Nanobody substitutions against Methyltransferase 1

The target is Methyltransferase 1, possibly a single domain of the protein. Its site is mostly helical, with nearby loops and a short stretch of strand, and mixes hydrophobic and charged side chains.

Target sequence: MALVEKIQLTDDFSVYANPAAKLEVEFIHKEIFIDKCYDVAPFPDDSFIVDAGGNIGMFTLYMKRKYPQSTILAFEPAPATFSTFQRNMELHNVSGVQAHQCGLGREDASLALTFYPQMPGNSTLYAEDKTNQMKSVDQNHPIAKLMQETHEVQVDVKRLSDFLGEVPNLKRVNLLKVDVEGAEMDVLRGLDDEHWDLIDNVVVELCDSKGDFATAKTLLESKGFAVAVERPDWAPPDLKMYMLIAKRN

Starting nanobody: QVQLVESGGGMVQPGGSLRLSCAASGFTFKDYWMSWVRRAPGKGPEWVSDISRLGDVIWYADSVKGRFTISRDNAKNTLYLQMNSLKPEDTALYYCARVQQPIFHTISHWGQGTQVTVSS

All structures and binding outcomes described here are computed, and none is measured. Numbering is sequential along each chain and follows no antibody scheme. Each round makes substitutions in the template, the best nanobody so far, and is compared with it.

Round 1 makes S52R in CDR2 and comes out far behind in the prediction. The serine only grazes target E26, and the arginine cannot be placed reliably. A positive charge might seem suited to a glutamate, but there may be too little room for so long a side chain.

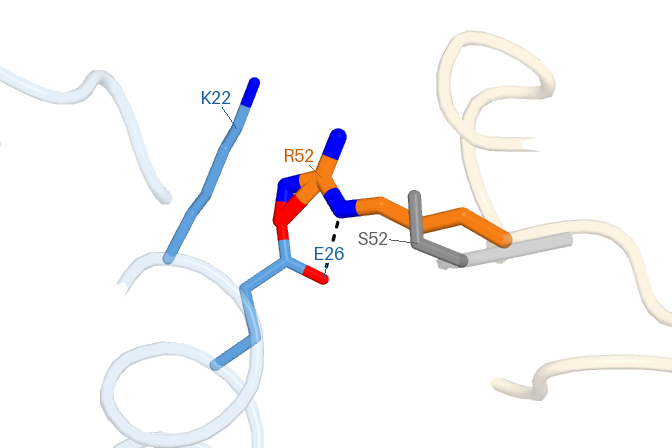
S52R beside target K22 and E26, with the old side chain gray, the new one orange and target residues blue. These views use one predicted model apiece and draw its polar contacts as dashes; some don't hold up in repeat predictions, and the text doesn't count them.

Round 2, D50N+F104L, also falls far behind. In the template, D50 in CDR2 hydrogen bonds to target H141, while F104 in CDR3 lies against target M134, S136, V137, W234, P236 and L239. The variant has no dependable pose. Neutralizing the histidine's partner or shrinking the ring could each be costly, and this pair does not separate them.

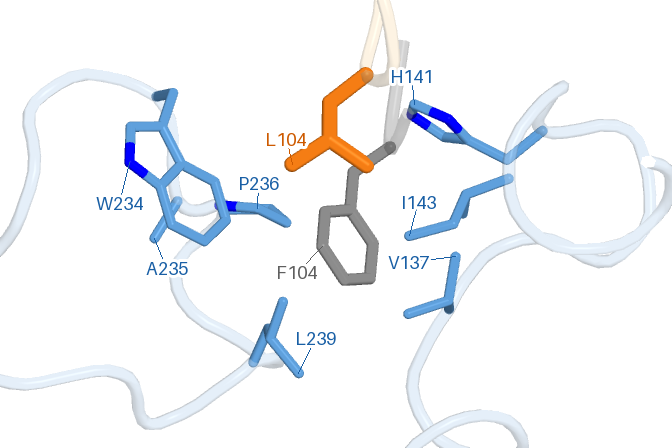
F104L with target V137, W234, P236 and L239.

In round 3, I103Y in CDR3 comes out level with the template. The isoleucine contacts target L23 and M119, and the tyrosine keeps both while reaching E24, F27 and I143. A ring evidently fits, but its wider reach brings no predicted benefit, so isoleucine stays.

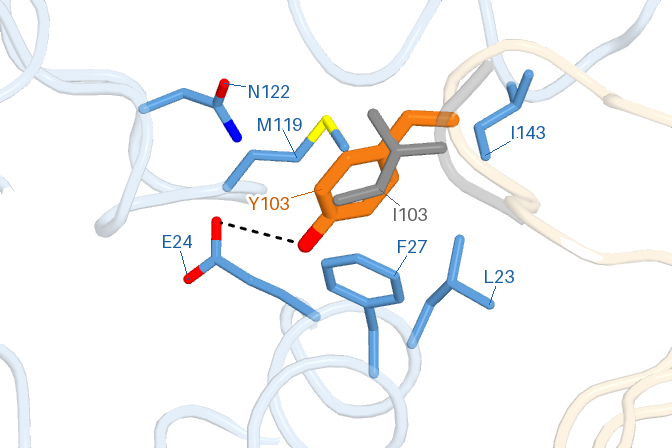
I103Y among target L23, E24, F27, M119 and I143.

Round 4 tries Y32R in CDR1, which the prediction puts far behind. The tyrosine rests against target K30, whereas the arginine's position is uncertain. An aromatic ring suits a lysine neighbor, and a second positive charge would plausibly repel it.

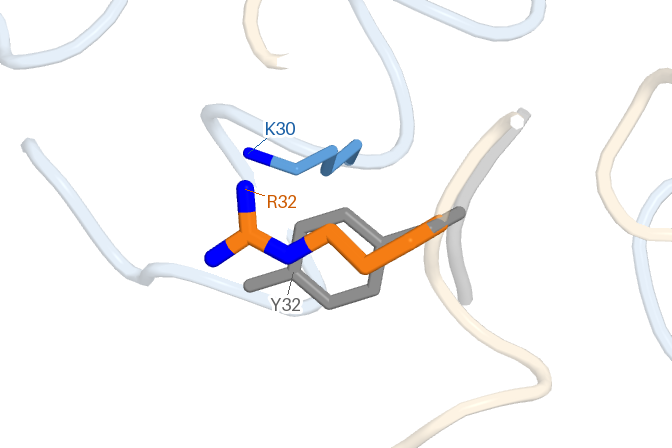
Y32R next to target K30.

With Q100K+H105N in CDR3, round 5 comes out behind. Binder Q100 hydrogen bonds to target D233 and touches W234, and binder H105 leans on target H141. Lysine might be expected to pair with the aspartate, but no reliable pose supports that, and neither substitution can be blamed alone.

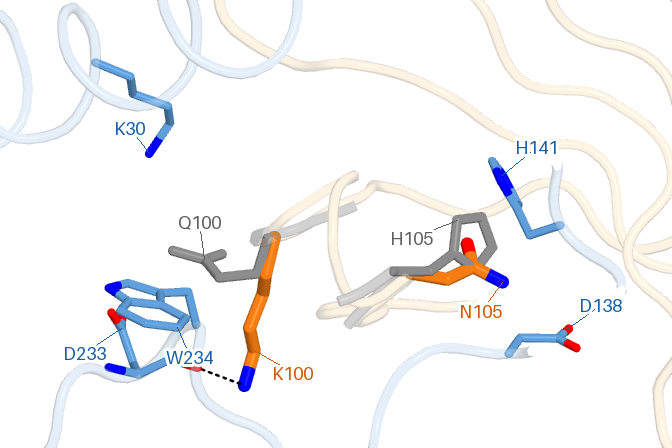
Q100K+H105N with target H141, D233 and W234.

R53K in CDR2 leaves round 6 far behind in the prediction. The arginine forms a salt bridge with target E26, shares backbone-mediated hydrogen bonds with it, and also hydrogen bonds to target H29. The lysine has no well-defined placement. It keeps the charge, so the likely loss is arginine's flat guanidinium group, which can bond in several directions at once.

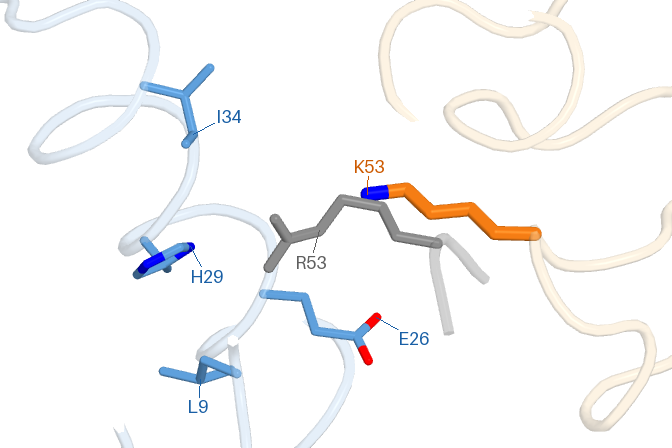
R53K near target L9, E26, H29 and I34.

Round 7, R53K+Q101N, likewise lands far behind. Besides the arginine, it alters a CDR3 glutamine that lies against target F27 and W234, and neither new residue can be located with confidence. Since R53K alone is already very costly, the effect of the shorter amide remains unknown.

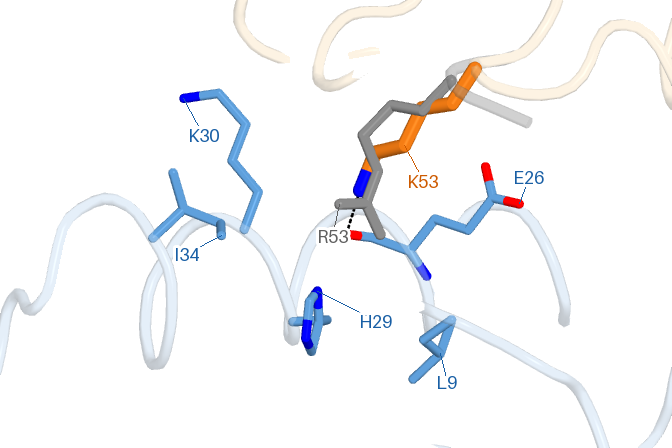
R53K with target E26, H29 and K30.

Round 8 combines F104L+H105G and comes out far behind. It removes both the phenyl ring on the patch around target V137 and W234 and the imidazole against target H141, leaving no trustworthy pose. Suspicion falls on F104L, shared with round 2, though neither round isolates it.

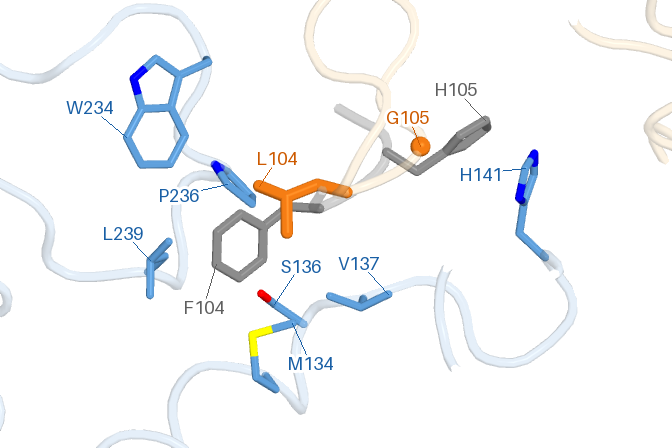
F104L+H105G with target M134, V137, H141 and W234.

Round 9 makes I103L and comes out ahead in the prediction. The side chain keeps target M119 and trades L23 for M134, V137 and I143, while binder R53 loses its hydrogen bond to the backbone of target E26. Leucine branches farther from the backbone than isoleucine, which may suit this hydrophobic surface. Given the neutral tyrosine result, shape seems to matter more than bulk. I103L enters the template.

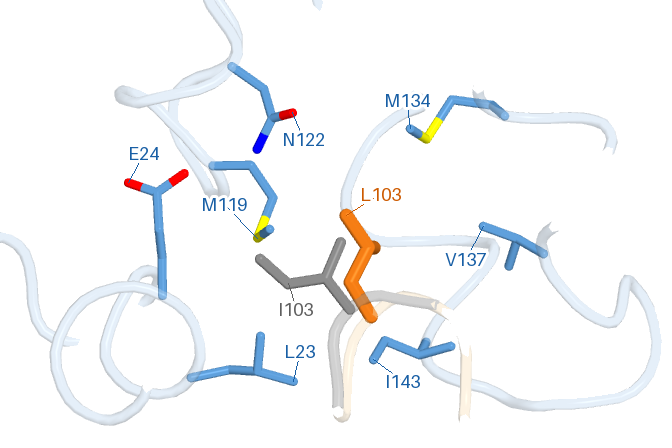
I103L among target L23, M119, M134, V137 and I143.

In round 10, D31G in CDR1 falls far behind the new template. The aspartate touches target I34, and the glycine variant yields no dependable pose. Losing that contact may matter, and glycine may also loosen the loop.

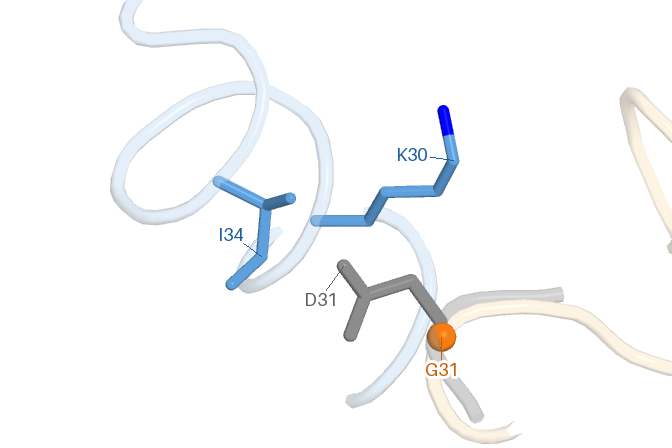
D31G beside target K30 and I34.

The prediction for round 11, F104V, is far behind as well. The phenylalanine spans a largely hydrophobic patch that includes target M134, V137, W234 and L239, while the valine cannot be confidently placed. Here position 104 changes alone, and the result suggests that a small hydrophobic side chain cannot stand in for the ring.

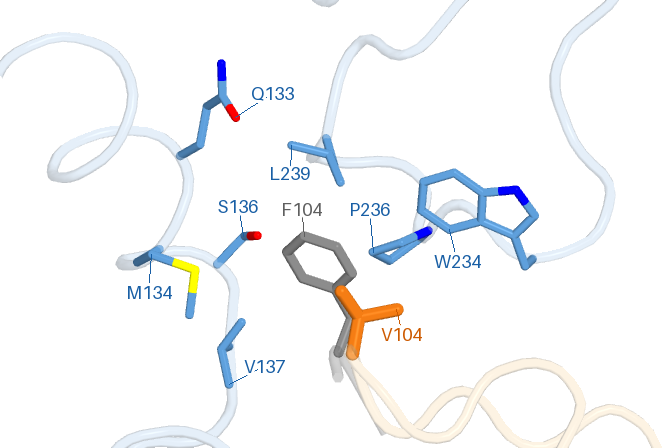
F104V facing target M134, V137, W234, P236 and L239.

Round 12 pairs D56T+T106V and comes out ahead. In CDR2, D56 has a salt bridge to target K22 but sits close to the like charge of target E26. Threonine gives up the bridge and hydrogen bonds to E26. In CDR3, T106 touches target W234 and hydrogen bonds to its backbone, whereas valine makes nonpolar contact with W234 and P236.

The bonds around target E26 also shift. Binder S52 gains a hydrogen bond to it and W33 loses one, while R53 exchanges its salt bridge for a bond to the E26 backbone and gains contact with target K30. Relief of repulsion and better hydrophobic packing are both plausible causes, and the two substitutions join the template together.

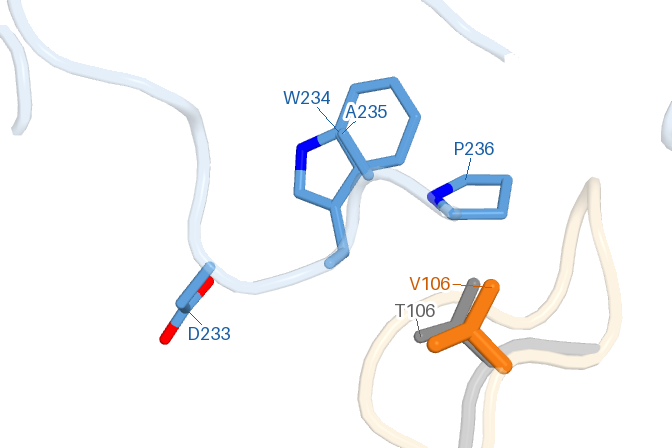
T106V against target D233, W234, A235 and P236.

Round 13, W33Y in CDR1, ends level in the prediction. The tryptophan contacts target L23, E26 and F27. Tyrosine still touches L23 and E26 and hydrogen bonds to the backbone of L23 and F27, while binder R53 gains a backbone hydrogen bond to E26. The added bonds bring no clear advantage, so the template keeps tryptophan.

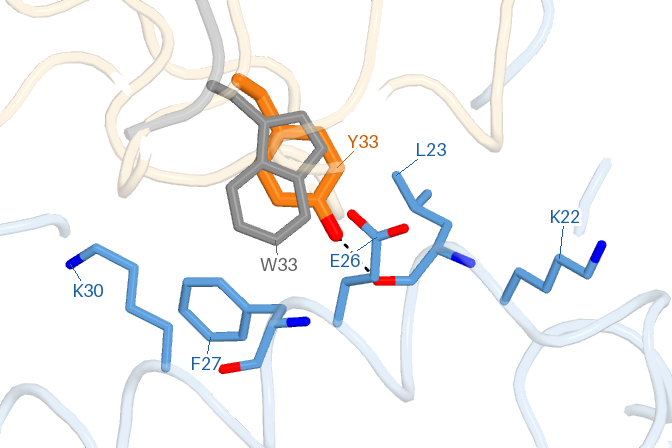
W33Y with target L23, E26 and F27.

W33E puts round 14 ahead in the prediction. The glutamate gives up the ring's packing on target L23, E26 and F27 and only brushes L23. Elsewhere, binder V57 gains contact with target L23, and binder V106 loses target P236. These contacts do not readily explain the gain. W33E is carried forward.

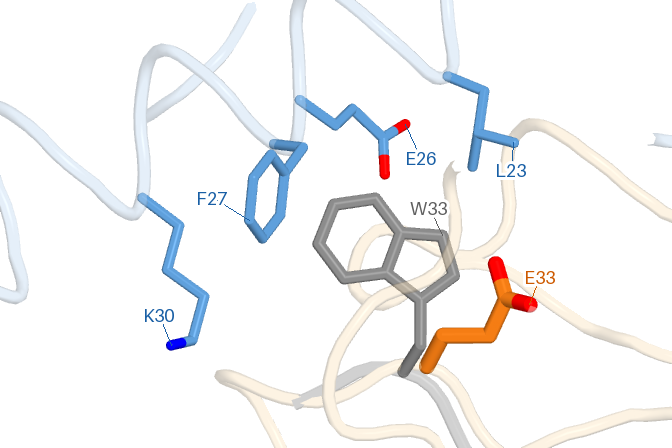
W33E near target L23, E26, F27 and K30.

Round 15 applies D31G to this template and comes out behind. The aspartate's contact with target I34 disappears, and the glycine hardly reaches target K30. The penalty is smaller than in round 10, but both backgrounds point to the value of a side chain here.

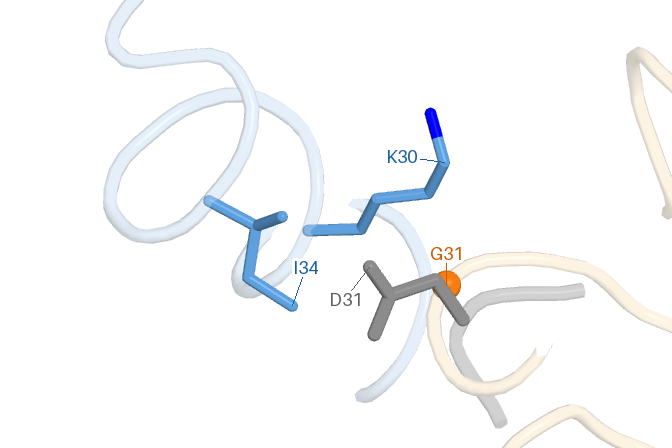
D31G with target K30 and I34.

In round 16, Q100G comes out about even. The glutamine rests on target W234, whereas glycine only skims it and target F27. Binder V106 regains target P236, but binder R53, L103 and F104 lose packing on target E26, F27 and W234, respectively. The glutamine side chain appears dispensable in this background, though the template is left as it is.

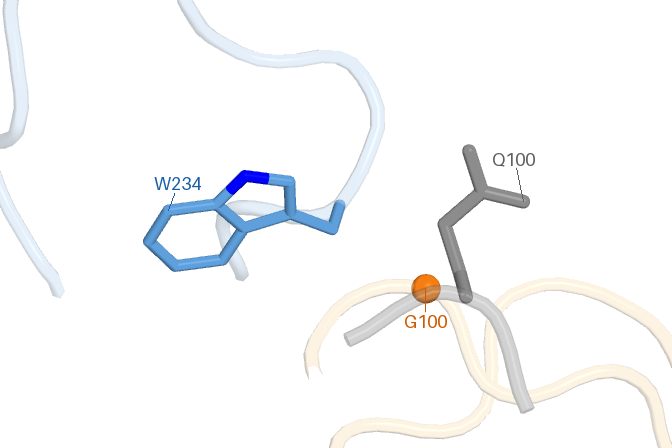
Q100G beside target W234.

The best design of the series carries W33E+D56T+I103L+T106V. It comes out far ahead of the start in the prediction, with a confidently modelled interface.

Final nanobody: QVQLVESGGGMVQPGGSLRLSCAASGFTFKDYEMSWVRRAPGKGPEWVSDISRLGTVIWYADSVKGRFTISRDNAKNTLYLQMNSLKPEDTALYYCARVQQPLFHVISHWGQGTQVTVSS

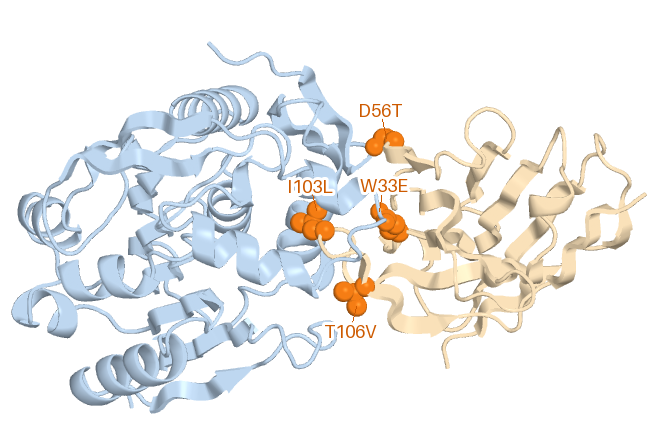
The final complex, with the target pale blue, the binder pale orange and side chains that differ from the start as orange spheres.

Against this target, the predictions favor a hydrophobic CDR3. They prefer phenylalanine at 104 over target M134, V137, W234 and L239, and leucine at 103, which in the final model lies against target L23, E24, F27 and M119. In CDR2 they favor hydrogen bond donors around target E26: a small serine at 52, arginine at 53, and a neutral threonine at 56, the last supported only together with valine at 106. In CDR1 they favor keeping D31 against target I34 and Y32 against target K30, while position 33 does better with glutamate than with an aromatic ring. Binder W47, D50, W59 and H105 surround target H141, although none is varied alone.

The changes to avoid, on these predictions, are arginine at 32 or 52, lysine at 53, glycine at 31 and a smaller aliphatic side chain at 104. Extra contacts alone, such as those tyrosine makes at 33 or 103, are not enough to improve predicted binding.